# Designing a minibinder against a Nocardia squalene cyclase domain protein

Our target is a squalene cyclase C-terminal domain-containing protein from Nocardia, possibly just one domain of it. The site is a largely nonpolar surface built around its N-terminal helix.

Target sequence: MAWRALGAFALAELGYPAGDASLVPLREQALEWVLSQEYERRHMGRVRGEDLPTLHASIEGNLVWSLLRLGLADERIDRLVARLLRAQWSDGGWNCDRRASGRVSSFGESVVPLRALNAYTRTTGDSDAREGVLRASELFLRRRLFRRRTDDSVIDRAFLELYFPAIGTTTSCSR

Starting binder, 79 residues: SLAELFDEVFGDEDPNSPEFKKQEDEYMDFMIKHLEKLAKKTGKKAYKKALKKLKKAYKKNNLKSFKDFMDNLEKAKKQ

Here is the predicted structure of the unmutated complex.
Amino acid sequence: MAWRALGAFALAELGYPAGDASLVPLREQALEWVLSQEYERRHMGRVRGEDLPTLHASIEGNLVWSLLRLGLADERIDRLVARLLRAQWSDGGWNCDRRASGRVSSFGESVVPLRALNAYTRTTGDSDAREGVLRASELFLRRRLFRRRTDDSVIDRAFLELYFPAIGTTTSCSR
Amino acid sequence: SLAELFDEVFGDEDPNSPEFKKQEDEYMDFMIKHLEKLAKKTGKKAYKKALKKLKKAYKKNNLKSFKDFMDNLEKAKKQ
Repeated sequence: MAWRALGAFALAELGYPAGDASLVPLREQALEWVLSQEYERRHMGRVRGEDLPTLHASIEGNLVWSLLRLGLADERIDRLVARLLRAQWSDGGWNCDRRASGRVSSFGESVVPLRALNAYTRTTGDSDAREGVLRASELFLRRRLFRRRTDDSVIDRAFLELYFPAIGTTTSCSR
Repeated sequence: SLAELFDEVFGDEDPNSPEFKKQEDEYMDFMIKHLEKLAKKTGKKAYKKALKKLKKAYKKNNLKSFKDFMDNLEKAKKQ
């Protein structure tokens, strides 16, 4: 059920201790849900008229990050990381909006998957995930440089939010 | 944030449907149980306060109180 991913995230953000085996059923049910056909139909797709993938990267990203923090991750998170890497847009970001024209990813939806790929890279040393982190980091550096020309204080705050695990973004799919 | 992820996961759900209410109840039971464990292990008053508010909101079956619970969790993690 979907709430289990939310539960994993909540406990990870609160600093719940890693390695509690009583949370294993939570992991099983969250991974079963996110890897299910129902999840794919609802949360994954393509931009209308383009071969450009969409997904709610914040859901997958938060689950990867949460399970790593709780010491509950297993090889199935490799599949979630593969989804994130396959769905990464050419500008280094992600988007869940099937109507997104101009092939521009959502900056707000890209923070969470960046954090997740970074945690995965630090844990596993996976080279593909590391390259995904580098591609996404360039997007945020470009956005930081743009904001520096308009407001230096905003740029500093945005970078702080990118590196704190407590910072999530509202990732509402534009319909 | 936790509230943002909630909207990602449940944003299209009918809040009055039996399916949503079942998920909400299951989530609340899960959080109460594990907040109790966390409060015991850490001794932090903030978690005890959040737990007390959550139990009161859950007893009243109040959707506004679910949002308040999520806000209180955000405050608790900052301590």

That target helix presents W3, L6, F9, A10, L11 and L14, with Y16, L23, L26, W33 and I59 nearby and charged residues such as D20 and R42 also in reach. The binder meets this surface mainly with its first two helices. All structures here are computed, and every effect on binding is a prediction drawn from them.

We compare each variant with the running best, initially the starting binder. Mutations always refer to the binder.

## 1. L2->I

With L2->I, predicted affinity is essentially unchanged. In helix 1, leucine lies against target L6, F9 and A10. Isoleucine keeps F9 and A10 but lets go of L6, so either isomer seems adequate on this nonpolar patch. We keep the starting binder.

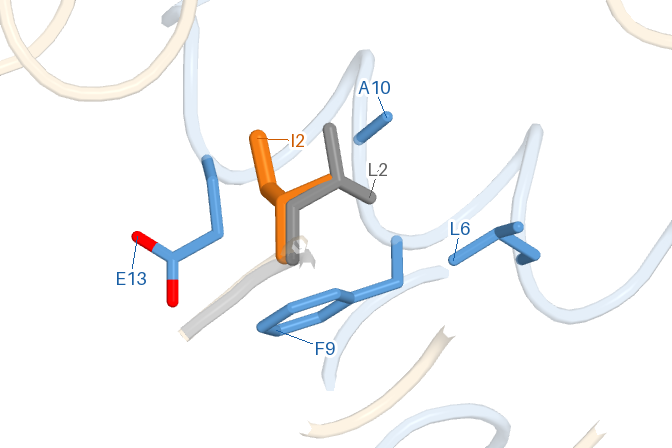
L2->I beside target L6, F9, A10 and E13, with the old side chain gray, the new one orange and target residues blue. In every panel, a dashed line is a polar contact in that particular model; only those that persist from model to model count as bonds in the text.

## 2. E8->K + D12->E

E8->K + D12->E performs on par with the running best in silico. Binder E8, in helix 1, hydrogen-bonds to target H56 and S58 but sits near the like charge of target E109. Lysine forms a salt bridge with E109 and keeps the S58 bond, while losing H56 and I59, so the changes may cancel. Loop position 12 only grazes target R42 either way. Neither mutation is kept.

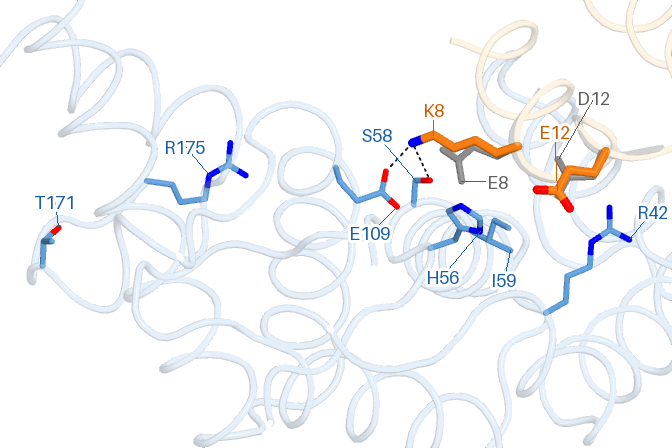
E8->K + D12->E with target R42, H56, S58, I59 and E109.

## 3. E26->A

Predicted affinity holds steady with E26->A. This helix 2 glutamate rests against target W3 and hydrogen-bonds to it. Alanine preserves only the touch, which suggests that the bond adds little. E26 stays.

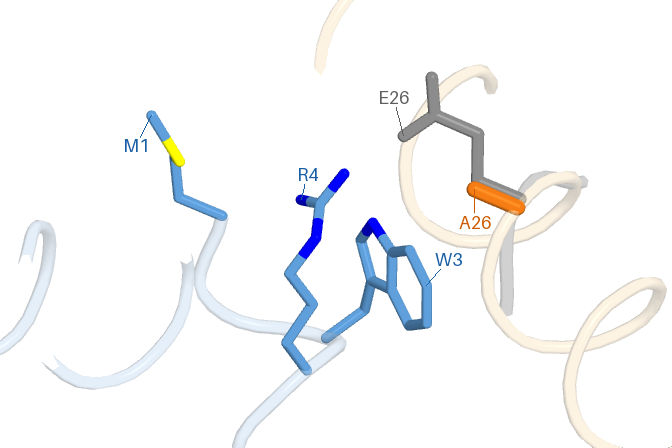
E26->A near target M1, W3 and R4.

## 4. L5->I + E13->S + K41->Q + K77->Q

L5->I + E13->S + K41->Q + K77->Q leaves predicted affinity about where it was. In helix 1, binder L5 reaches target L6, F9, I59 and N62, whereas isoleucine reaches only L6. Binder loop residue 13 loses its salt bridge to target R42. In helix 4, Q77 replaces a salt bridge to target E13 with a hydrogen bond to that residue's backbone, and position 41 still just brushes target P17. The contacts do not explain why these losses cost so little. The running best stands.

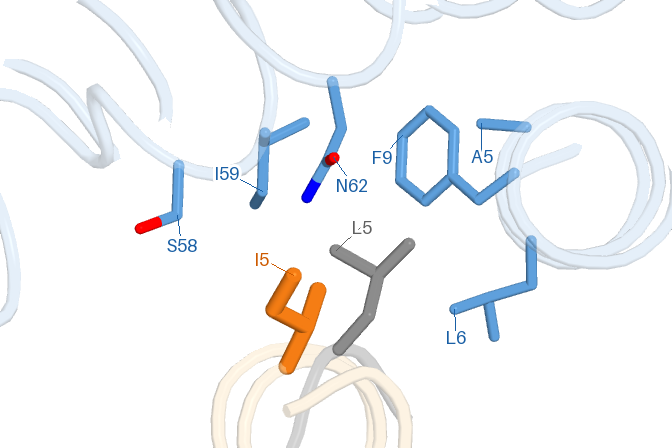
L5->I among target L6, F9, I59 and N62.

## 5. E4->S + E8->N

We see no real shift in predicted affinity from E4->S + E8->N. In helix 1, S4 picks up a contact with target T171 that glutamate lacked. N8 removes the like charge near target E109 and retains S58 and I59, but loses the bond to H56. Relieving that repulsion brings no net benefit here, and we discard the pair.

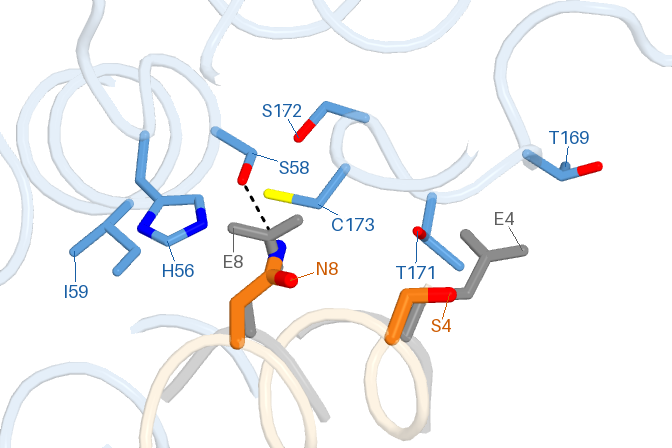
E4->S + E8->N with target H56, S58, I59 and T171.

## 6. E8->Y + L73->Y

In silico, E8->Y + L73->Y matches the running best. The Y8 ring lies across target H56, S58 and I59 and hydrogen-bonds to E109, in place of glutamate's bonds to H56 and S58. In helix 4, Y73 touches target L14 just as leucine does. Position 8 appears to accept very different chemistry. Neither tyrosine is kept.

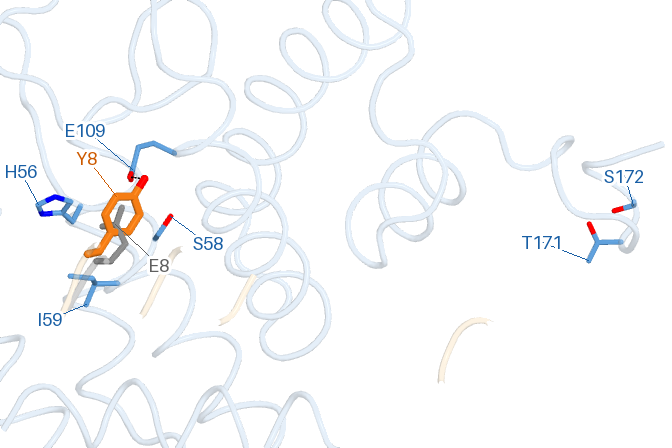
E8->Y beside target H56, S58, I59 and E109.

## 7. L2->I + D12->N + Y27->S + L38->I

The variant L2->I + D12->N + Y27->S + L38->I underperforms in silico. In helix 2, binder Y27 covers target W3, L6 and G7, while the small, polar serine reaches only W3. Further along, I38 leaves target L14 and sits against Y16 and P17. I2 holds only target F9, and N12 remains marginal at target R42.

L2->I was neutral alone, so the missing ring at 27 is a plausible cause, though it is not isolated. We reject the set.

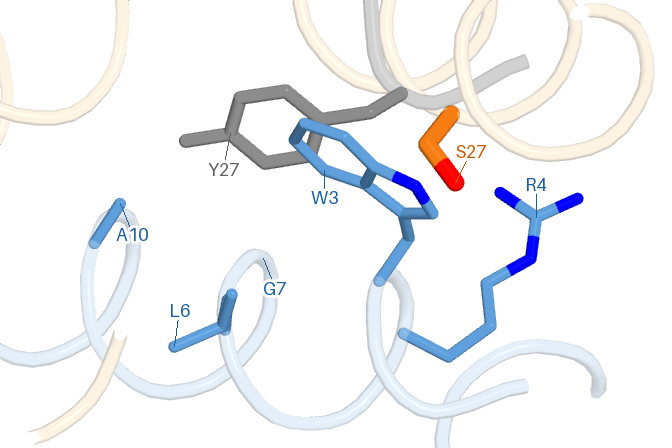
Y27->S against target W3, L6 and G7.

## 8. Y27->F

Predicted affinity is higher with Y27->F. Phenylalanine touches the same target residues as tyrosine, W3, L6 and G7, so the contacts alone do not explain the gain. The chemical difference is a hydroxyl, which is costly to take out of water without a hydrogen-bonding partner. We can infer that this patch prefers a fully nonpolar ring, which also fits the serine result. This variant becomes the running best.

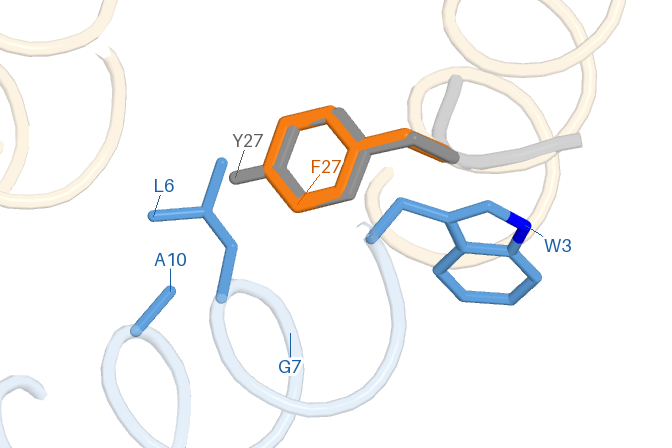
Y27->F with target W3, L6, G7 and A10.

## 9. E8->A

E8->A makes no appreciable difference to predicted affinity. Alanine gives up the hydrogen bond to target H56, removes the charge near E109 and still touches I59. As with lysine, asparagine and tyrosine, position 8 seems to contribute little on balance. We stay with E8.

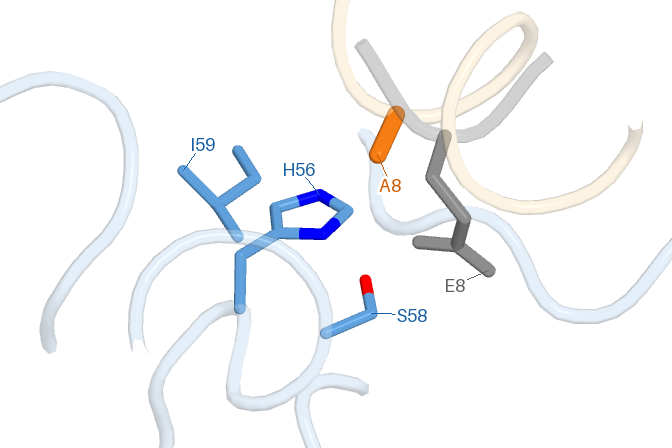
E8->A near target H56, S58 and I59, with the old binder superimposed on the new pose.

## 10. F10->D + F30->Y

For F10->D + F30->Y, predicted affinity is lower. Binder F10, in helix 1, leans on target W3, and aspartate makes no lasting contact. In helix 2, Y30 keeps target W3, L23 and L26 but loses phenylalanine's contacts with G7 and L11. Both mutations bring polar groups to a nonpolar surface, and either could be responsible. Both phenylalanines stay.

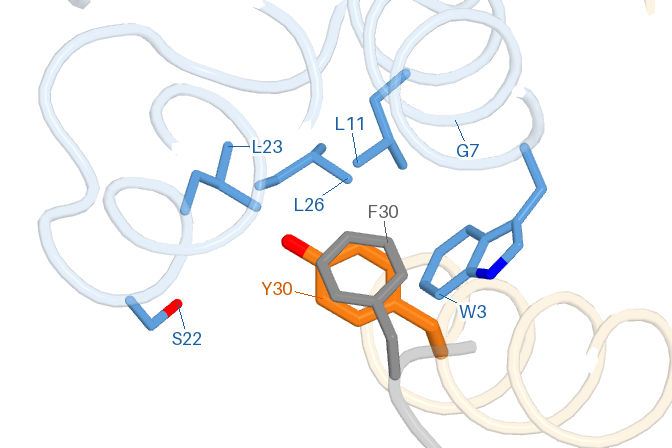
F30->Y among target W3, G7, L11, L23 and L26.

## 11. L2->I + L5->F + V9->L + D25->K

L2->I + L5->F + V9->L + D25->K outperforms the running best in silico. F5 keeps leucine's contacts with target L6, F9, I59 and N62 and adds A5. Also in helix 1, L9 trades target A2 for L6 and W33 while holding I59. I2 shifts away from target L6 toward E13 and L14. Position 25, in helix 2, stays clear of the target.

The larger side chains at 5 and 9 probably fill the space between target L6 and I59 more completely, but no variant separates their effects. All four mutations carry forward.

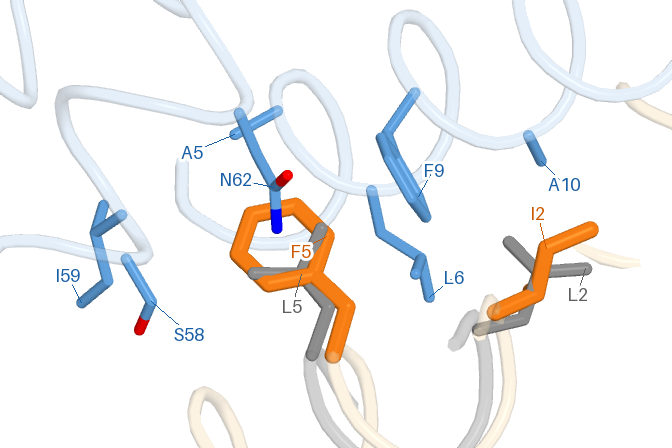
L2->I + L5->F with target A5, L6, F9, A10, I59 and N62.

## 12. F6->L + L38->W

Next, F6->L + L38->W underperforms in silico. At position 6 in helix 1, leucine keeps target L6 but loses the ring's contact with W3. W38 spreads from target Y16 onto L14, G15 and P17, so touching more of the target does not ensure a predicted gain. The lost aromatic contact may matter, or tryptophan may fit poorly against this loop. We keep neither.

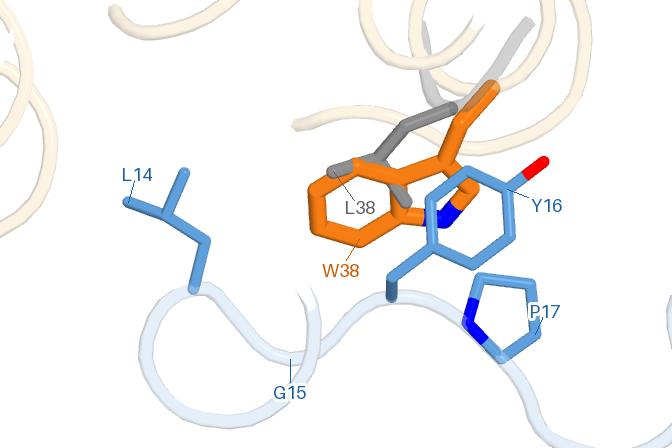
L38->W beside target L14, G15, Y16 and P17.

## 13. F5->Y + L9->P + F27->N + F30->L

Predicted affinity is far lower with F5->Y + L9->P + F27->N + F30->L. The complex cannot be modelled reliably, so we have no new contacts to read. The original residues cover target L6, I59, W3 and L11, among others. Proline probably disrupts helix 1, Y5 and N27 add polarity to nonpolar patches, and L30 removes a ring. We cannot apportion the loss, and the running best stands.

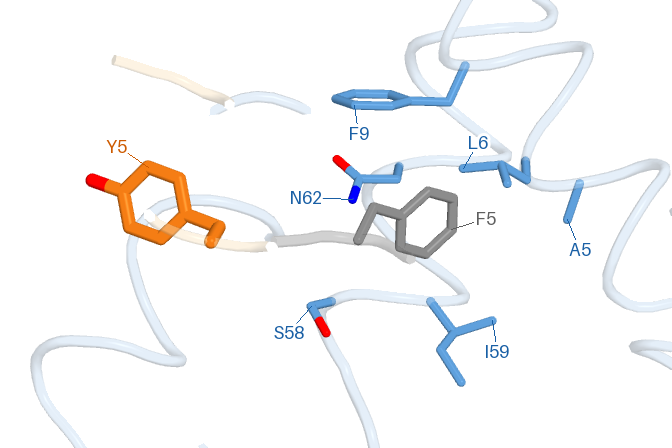
F5->Y near target L6, F9, I59 and N62, with the variant superimposed on the earlier design's pose.

## 14. Q23->A

Q23->A is neutral in silico. In helix 2, glutamine hydrogen-bonds to target W3 and rests against it, while alanine hardly reaches it. Binder E26 now supplies a hydrogen bond to W3, which may compensate. Q23 stays.

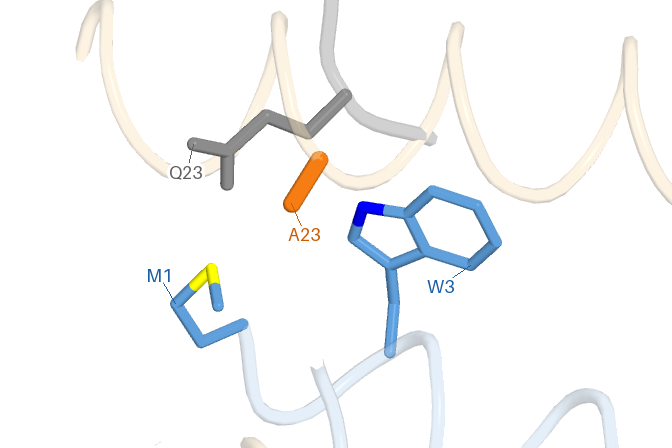
Q23->A beside target M1 and W3.

## 15. Y58->R + A76->V

With Y58->R + A76->V, predicted affinity is higher. In helix 4, valine reaches target L14, which alanine does not, plausibly extending the nonpolar interface. Binder position 58, in helix 3, is away from the target in both forms, although an indirect effect is possible. Binder F27 also gains target A10, and the contacts around target W3 rearrange. Neither mutation is tested alone, and both enter the running best.

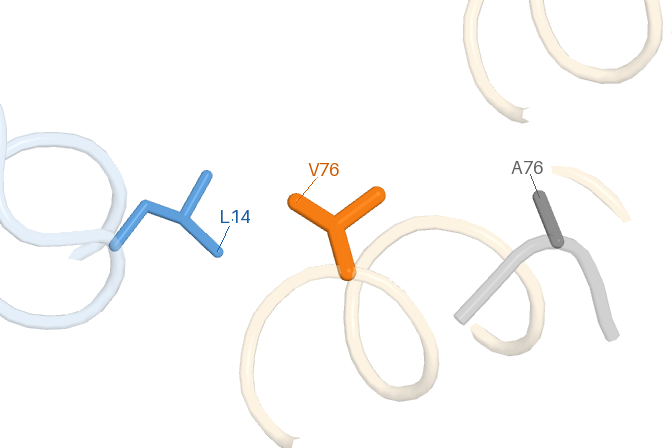
A76->V next to target L14, with the old binder superimposed on the new pose.

## 16. E36->K

The charge reversal E36->K leaves predicted affinity much the same. Neither side chain engages the target from this helix 2 position. Elsewhere, binder K77 loses its salt bridge to target E13 without evident cost. We retain E36.

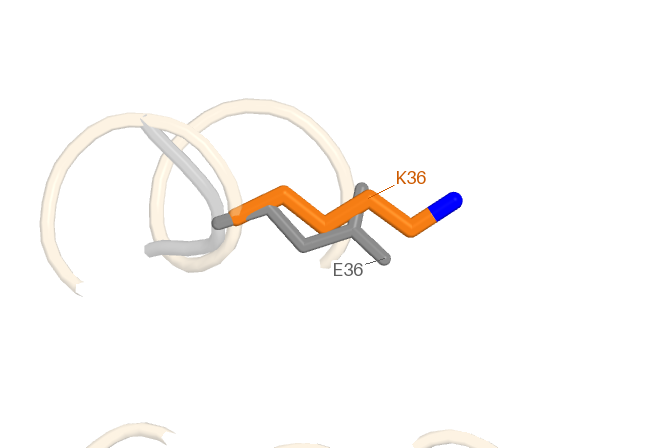
E36->K, with no target residue near enough to show.

## 17. A57->L

A57->L performs like the running best in silico. At this helix 3 position, neither alanine nor leucine meets the target, so the extra nonpolar bulk has no target surface to cover. Alanine stays.

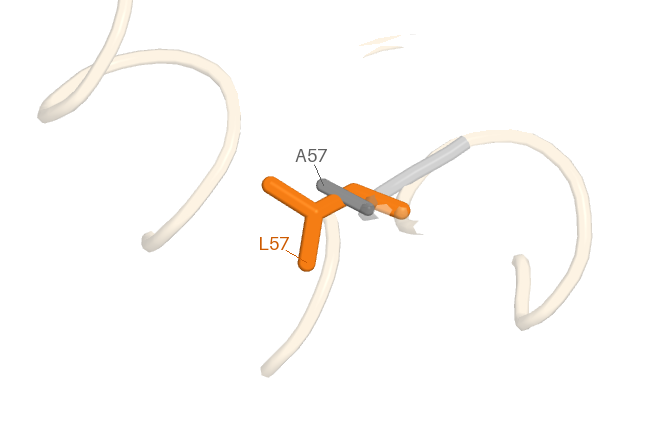
A57->L, with no target residue within drawing range.

## 18. K41->V

Predicted affinity is comparable with K41->V. This helix 2 lysine only skims target P17, and valine has no persistent contact, consistent with a peripheral position. The mutation is not kept.

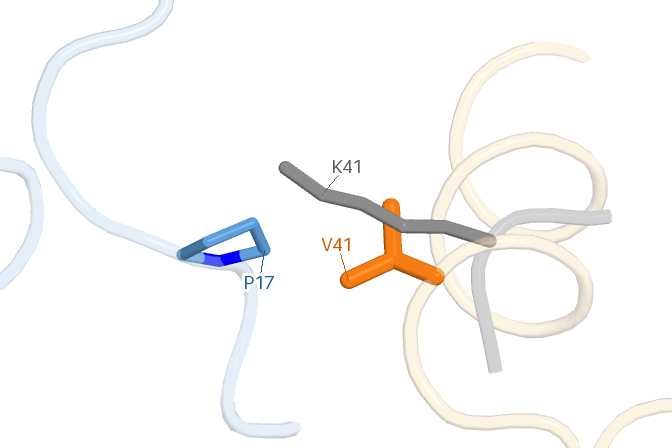
K41->V near target P17.

## The resulting design

The best design overall is variant 15, which carries L2->I + L5->F + V9->L + D25->K + Y27->F + Y58->R + A76->V. Its predicted affinity is far higher than that of the starting binder, and its interface is modelled with confidence.

Final sequence: SIAEFFDELFGDEDPNSPEFKKQEKEFMDFMIKHLEKLAKKTGKKAYKKALKKLKKARKKNNLKSFKDFMDNLEKVKKQ

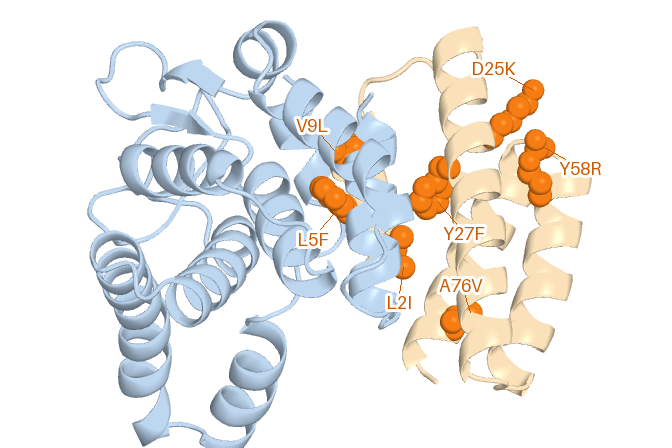
The whole final complex, with the target pale blue, the binder pale orange and side chains that differ from the start as orange spheres.

## What this target wants

The predictions favor broad nonpolar coverage of the target's N-terminal helix. The clearest evidence is for phenylalanine at binder position 27, over target W3, L6, G7 and A10. Binder F6, F10 and F30 surround the same region, with F30 extending to target L11, L23 and L26. Variants replacing these rings all underperform in silico, though always with several mutations at once.

The predictions also favor large nonpolar side chains at binder positions 5 and 9, with phenylalanine and leucine bridging target L6 and I59, and valine at 76 against target L14. That support comes from combinations too. Position 2 accepts leucine or isoleucine, and leucine is the safest choice at 38, beside target Y16.

Polar contacts appear more negotiable. Binder positions 8, 13, 23, 26 and 77 all tolerate changes in silico, while the salt bridge from binder K37 to target D20 is untested. The models argue against polar or charged groups on the nonpolar face, shrinking its aromatic side chains, and putting proline in helix 1.